The target is a DUF2541 family protein from Sphingomonas. The site on it spans several strands and their neighbouring loops, with a mix of tryptophan, proline and arginine side chains and accessible backbone groups.

Target sequence: MRTPALLMILVPLLASAPAEAQRRVLWDRVGSTEIREGWTRATIWAPGRQRYREVRLCVTRRALRVNSFTINFPLQPQGRWAHEQVVPLNRTISPGQCSRETWIRGGARDIRQVEIRFARFQGGTRPVVRLEAR

Starting binder, a helical design of 74 residues: SILEAYKYLDKFRKKWGKIRVKFMNKVQNEANGGPDSKAAKKVAETDPEMKKFFNSPEGKEAKKYVDKFFKALQ

All structures and outcomes here are computed predictions of binding, not measurements.

At the start, the binder's first helix lies against target His83, Asp110, Ile111 and Arg112. Its second helix crosses target Trp45 and Pro47 and continues toward Thr43, Trp39 and Arg36. Each trial edits the binder and is compared with the running best from which it is made.

Trial 1 changes Arg13 to Gln and Lys14 to Ser in the first helix, and predicted affinity increases. Arg13 forms a salt bridge with target Asp110 and a hydrogen bond to the Ile111 backbone. Gln gives up the salt bridge, keeps the hydrogen bond and settles against target Pro47 and Gly48. Position 14 only grazes target Arg49 in either form. Shedding positive charge may suit this arginine-rich surface, though neither edit is tested alone. Both are carried forward.

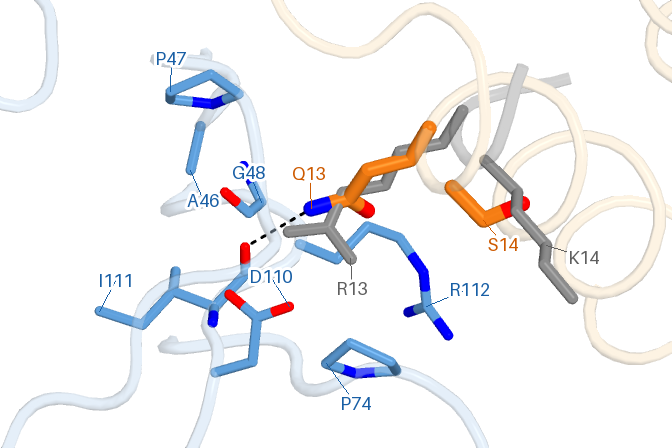
Arg13 to Gln and Lys14 to Ser near target Pro47, Gly48, Asp110 and Ile111, with old side chains gray, new ones orange and target residues blue. Each close-up shows one of several predicted models, with close polar atoms joined by dashes; the text follows the consensus of the predictions, so the two can differ.

Trial 2 pairs Asp10 to His with Gln28 to Gly. The predicted effect is strongly negative. Asp10, in the first helix, forms a salt bridge with target Arg112, bonds to the Leu75 backbone and rests on Pro74. Gln28, in the second, hydrogen bonds to target Thr33 and the Thr43 backbone while lying against Trp39 and Ala42. His lacks the negative charge and Gly has no side chain, so either could be responsible. The variant cannot be placed reliably and is dropped.

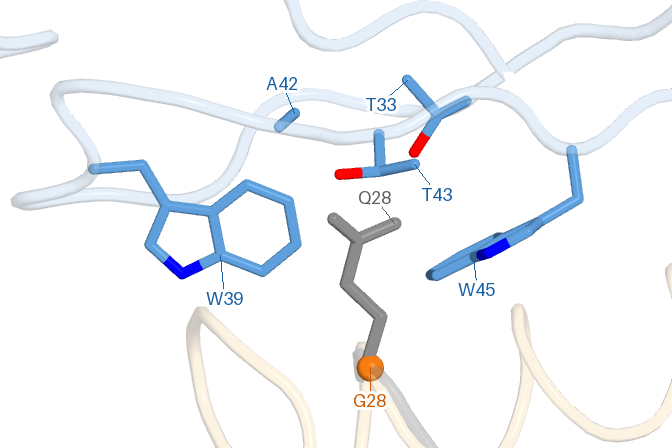
Gln28 to Gly near target Thr33, Trp39, Ala42 and Thr43, with the variant laid onto the earlier design's pose.

In trial 3, Gly17 to Thr and Asn25 to Arg sharply reduce predicted binding. Both original residues sit in the second helix with only marginal contact, Gly17 by target Pro47 and Asn25 by target Ser32, Thr43 and Trp45. The variant has no trustworthy bound arrangement, so crowding at position 17 and an unwelcome charge at 25 are only guesses.

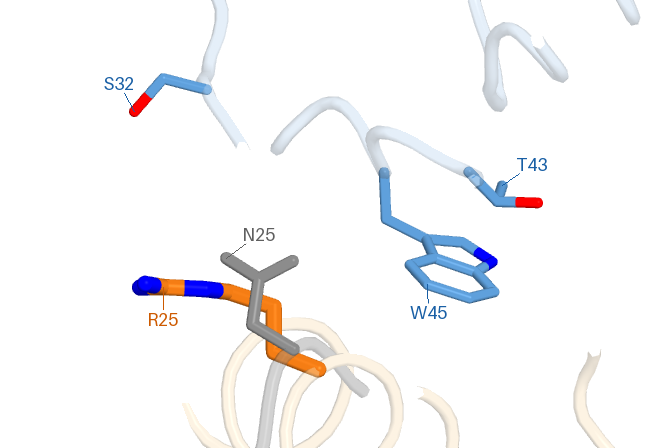
Asn25 to Arg beside target Ser32, Thr43 and Trp45.

Trial 4 makes Ser14 to Tyr and Val21 to Leu, and predicted affinity decreases. Tyr14 gains packing and a backbone hydrogen bond with target Arg49, while Leu21, in the second helix, covers target Trp45, Ala46 and Pro47 as Val does. However, binder Asp10 leaves target Pro74, and binder Gln13 trades its packing on Pro47 and Gly48 for a bond to the Pro47 backbone. The larger side chains may shift their neighbours out of a better fit.

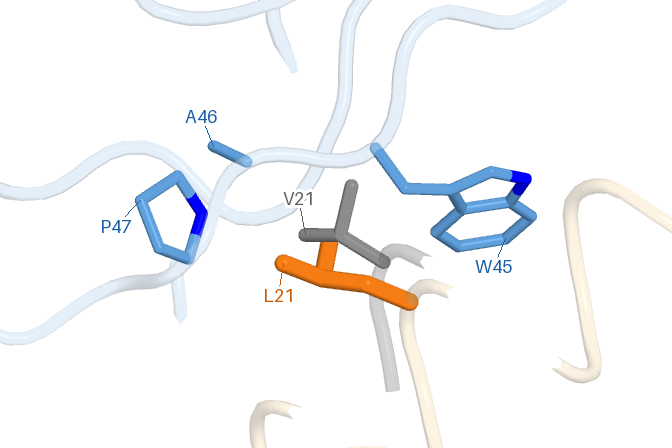
Val21 to Leu beside target Trp45, Ala46 and Pro47.

With Lys7 to Glu in trial 5, predicted binding is essentially unchanged. This first-helix position just brushes target Leu75 with either charge, although binder Tyr6 picks up packing against that leucine. An acid with no partner nearby seems to offer little, and the running best remains the trial 1 design.

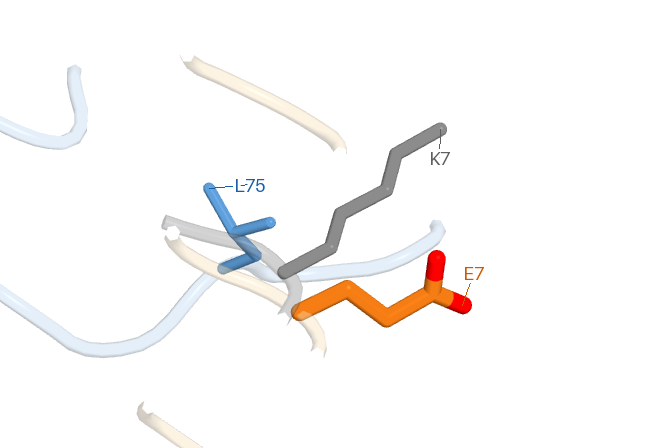
Lys7 to Glu beside target Leu75.

Trial 6, Asp10 to Trp with Gly17 to Tyr, is expected to reduce affinity greatly. Trp cannot replace the salt bridge to target Arg112, and Tyr puts a large ring where Gly lies close to target Pro47. Lost charge pairing and crowding are both plausible, but the modelled complex is too uncertain to show new contacts.

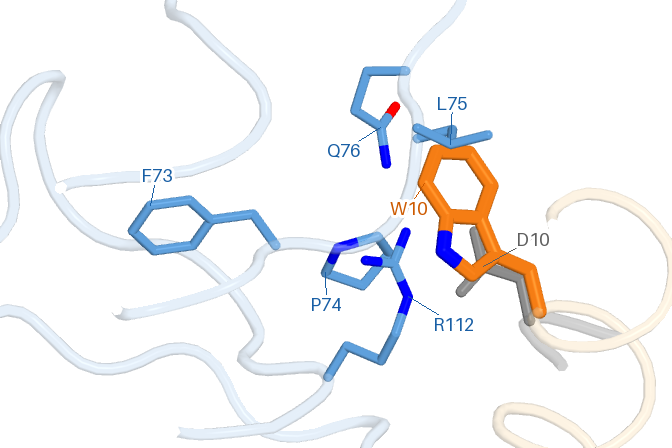
Asp10 to Trp near target Pro74, Leu75 and Arg112, with the variant laid onto the earlier design's pose.

Trial 7 changes Pro35 to Ile and Asn55 to Ser, and the predicted effect is strongly positive. Pro35, in a binder loop, has no lasting contact with the target, and Ile only just reaches target Trp45. Position 55, in the fourth helix, makes no consistent contact before or after. Elsewhere, binder Ser14 gains a backbone hydrogen bond with target Arg49, and binder Asn32 loses its bond to target Trp39. These small shifts do not explain so large a gain. Both edits join the running best.

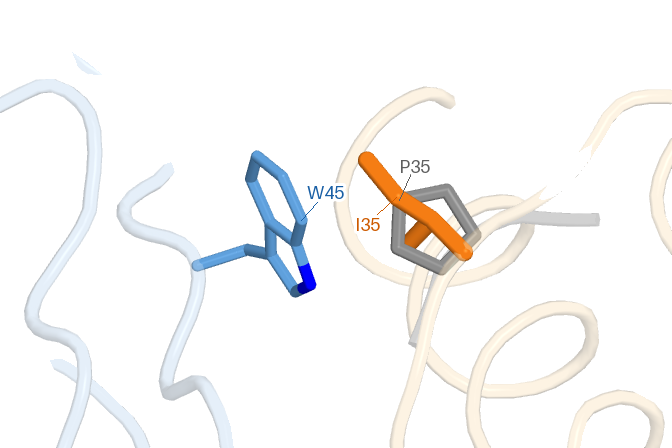
Pro35 to Ile near target Trp45.

Trial 8 tests Asp10 to His alone, and predicted affinity decreases steeply. The salt bridge to target Arg112 and the bond to the Leu75 backbone vanish, leaving His in faint contact with Pro74. Binder Gln28 also loses its packing on target Thr43. This edit is therefore damaging without its trial 2 partner, probably because a compact carboxylate can satisfy an arginine and a backbone group together.

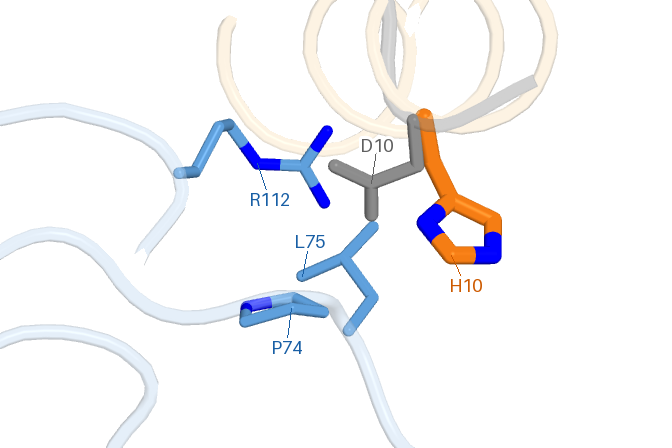
Asp10 to His among target Pro74, Leu75 and Arg112.

In trial 9, Gln13 to Tyr has a negative predicted effect. Tyr keeps the bond to the target's Ile111 backbone and the packing on Gly48 and Arg112. It even adds contact with target Pro74 and a hydrogen bond to Asp110, but it loses Pro47. The slimmer, flexible Gln may simply fit better here, so new contacts need not mean a better interface.

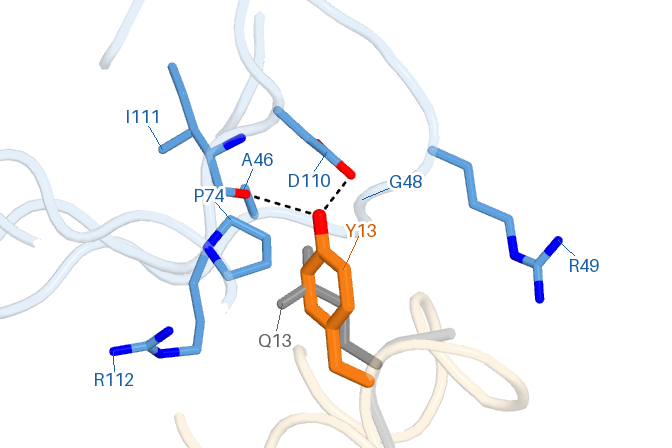
Gln13 to Tyr among target Gly48, Pro74, Asp110, Ile111 and Arg112.

Trial 10, Val21 to Ile, leaves predicted affinity about level. Val lies against target Trp45, Ala46 and Pro47, whereas Ile retains only Pro47. Binder Tyr6 switches its hydrogen bond from target Gln113 to Asn72, binder Gln28 gains one to target Thr33, and some first-helix packing is lost. The changes appear to balance out, and Val stays.

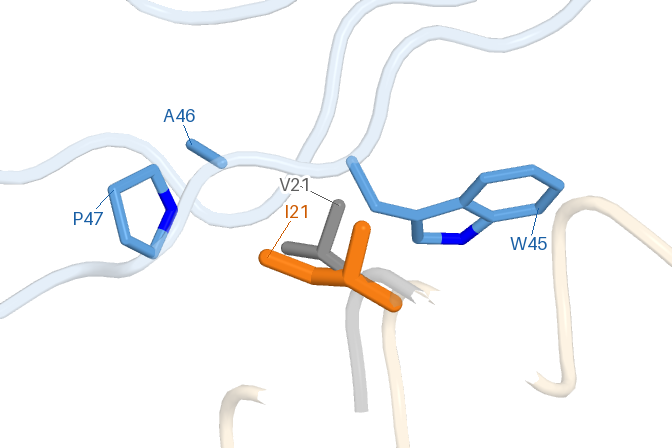
Val21 to Ile beside target Trp45, Ala46 and Pro47.

For Asp10 to Leu in trial 11, predicted binding is greatly reduced. Leu is branched much like Asp, but its side chain can neither pair with target Arg112 nor hydrogen bond to the Leu75 backbone. No dependable placement emerges for the variant. The result suggests that polar chemistry matters more here than rough shape.

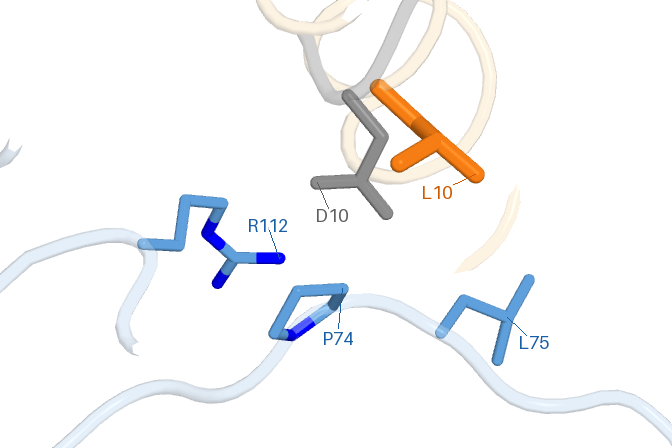
Asp10 to Leu among target Pro74, Leu75 and Arg112.

Trial 12 changes Arg20 to Met in the second helix and is expected to enhance affinity substantially. In the running best, Arg20 hydrogen bonds to the backbone of target Ala46 and Arg112, but that brings its positive charge close to Arg112's own. Met gives up those bonds and lies against target Trp45. Relief of repulsion, together with a flexible nonpolar chain on the indole ring, probably outweighs the loss. Met20 is carried forward.

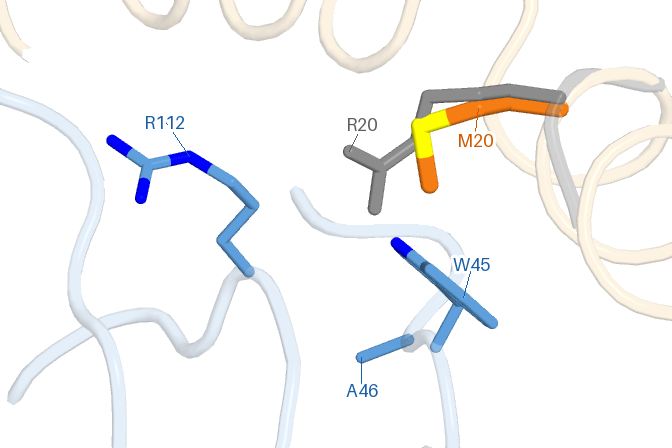
Arg20 to Met near target Trp45, Ala46 and Arg112.

Trial 13 combines Gln13 to Tyr with Asn32 to Tyr, and predicted affinity decreases sharply. Gln13 by now bonds to the backbone of target Ala46 and Ile111 and touches Pro47, Gly48 and Arg112. Tyr keeps only the Arg112 contact. In the binder loop, position 32 loses its backbone hydrogen bond with target Trp39. The drop exceeds that of trial 9, but the running best has also changed, so the difference cannot be assigned to Tyr32 alone.

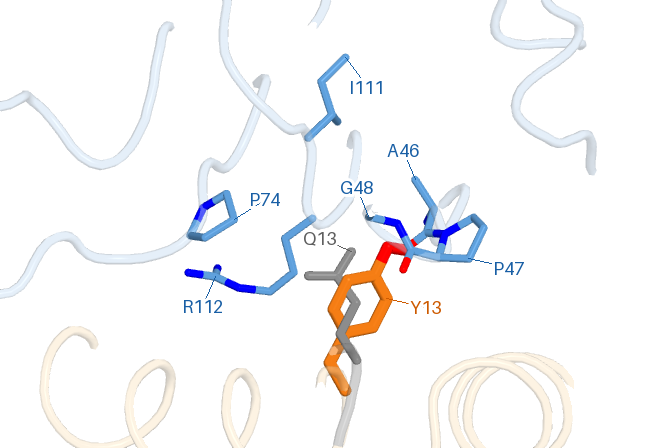
Gln13 to Tyr among target Ala46, Pro47, Gly48, Ile111 and Arg112.

Trial 14 makes Tyr6 to Phe and Leu9 to Lys in the first helix, with a strongly negative predicted effect. Without its hydroxyl, position 6 loses the hydrogen bond to target Gln113, and it also leaves Leu75 while staying on Arg112. Lys9 touches target Arg112 as Leu does and reaches Trp45, but it sets a positive charge beside that arginine. Either the lost bond or the repulsion could account for the result.

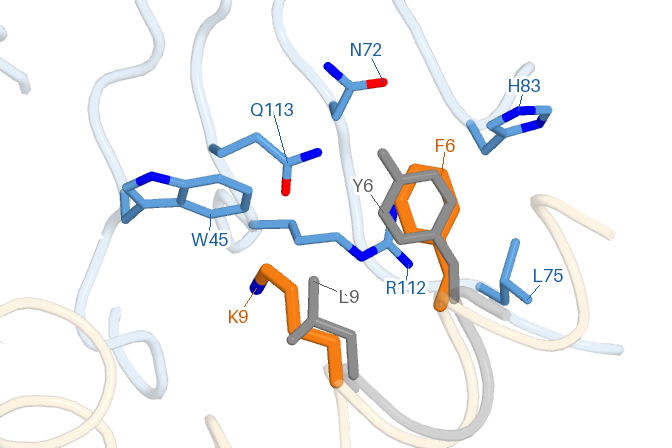
Tyr6 to Phe and Leu9 to Lys near target Trp45, Leu75, Arg112 and Gln113.

After Lys18 to Ser and Val21 to Gln in trial 15, predicted binding is much the same. Position 18, in the second helix, only skims target Pro47 either way. Gln21 stays on target Trp45 and exchanges Val's packing on Ala46 and Pro47 for hydrogen bonds to the backbone of target Val30 and Trp45. The polar contacts seem to compensate without adding anything, and neither edit is kept.

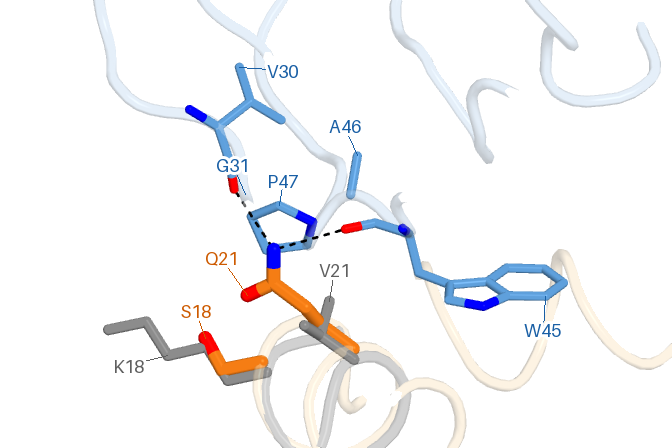
Val21 to Gln and Lys18 to Ser near target Val30, Trp45, Ala46 and Pro47.

Trial 16, Asp10 to Leu with Lys18 to Phe, is expected to reduce affinity severely. The carboxylate that engages target Arg112 and Leu75 is again missing, and the binder's position is uncertain. Since Leu10 alone is similarly costly in trial 11, little can be said about Phe18, near target Pro47, except that it provides no rescue.

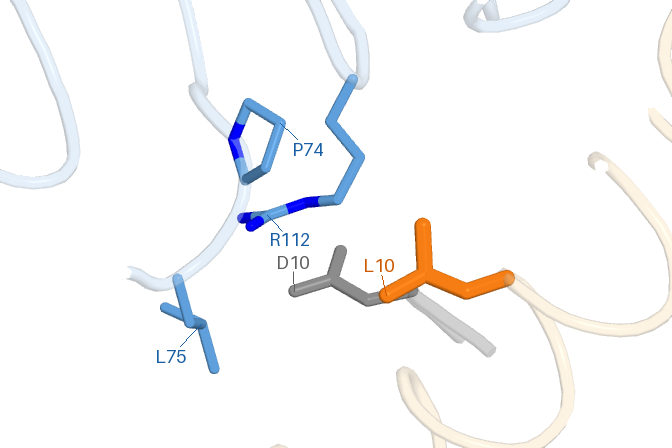
Asp10 to Leu beside target Pro74, Leu75 and Arg112.

In trial 17, Ile35 to Lys decreases predicted affinity. In the running best, this loop Ile now rests on target Trp45, whereas Lys leaves the ring and merely grazes Thr40. Despite some gains at binder Gln13 and Gln28, binder Tyr6, Leu9 and Asn32 lose contacts with target Gln113, Arg112 and Trp39, respectively. This points to a useful nonpolar contact at position 35, though it does not separate the two edits of trial 7.

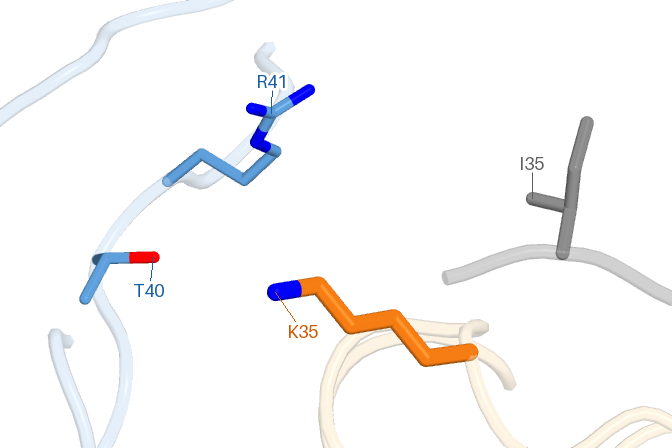
Ile35 to Lys near target Thr40 and Arg41, with the old binder laid onto the new pose.

The best design overall is the one from trial 12, carrying Arg13 to Gln, Lys14 to Ser, Arg20 to Met, Pro35 to Ile and Asn55 to Ser. Its predicted binding is greatly improved over the start, and its interface is modelled with confidence.

Final binder: SILEAYKYLDKFQSKWGKIMVKFMNKVQNEANGGIDSKAAKKVAETDPEMKKFFSSPEGKEAKKYVDKFFKALQ

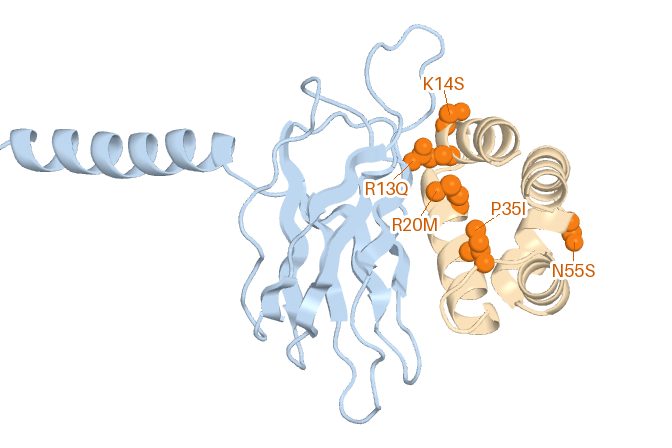
The whole final complex, with the target pale blue, the binder pale orange and the side chains that differ from the start as orange spheres.

For this target, the predictions favor a binder that complements Arg112 and covers Trp45. The clearest preference is Asp at binder position 10, pairing with target Arg112 and bonding to the Leu75 backbone. Around it, they favor Gln13 over Tyr for fitting against the target backbone, and keeping binder Tyr6 and Leu9, which are tested only together. Over target Trp45, the favored design places nonpolar side chains at binder positions 20, 21, 24 and 35, with the most direct support for Met20 and Ile35. Position 21 is more tolerant, accepting Ile or, alongside Ser18, Gln. Binder Gln28, Asn29 and Asn32 supply a polar edge by target Thr43, Arg36 and Trp39, though their individual value is not isolated.

The predictions argue against replacing binder Asp10, placing positive charge next to target Arg112, or putting Lys at position 35. They also suggest caution about adding bulk near target Pro47, especially at binder Gln13 and Gly17, although the glycine is only ever changed together with another residue.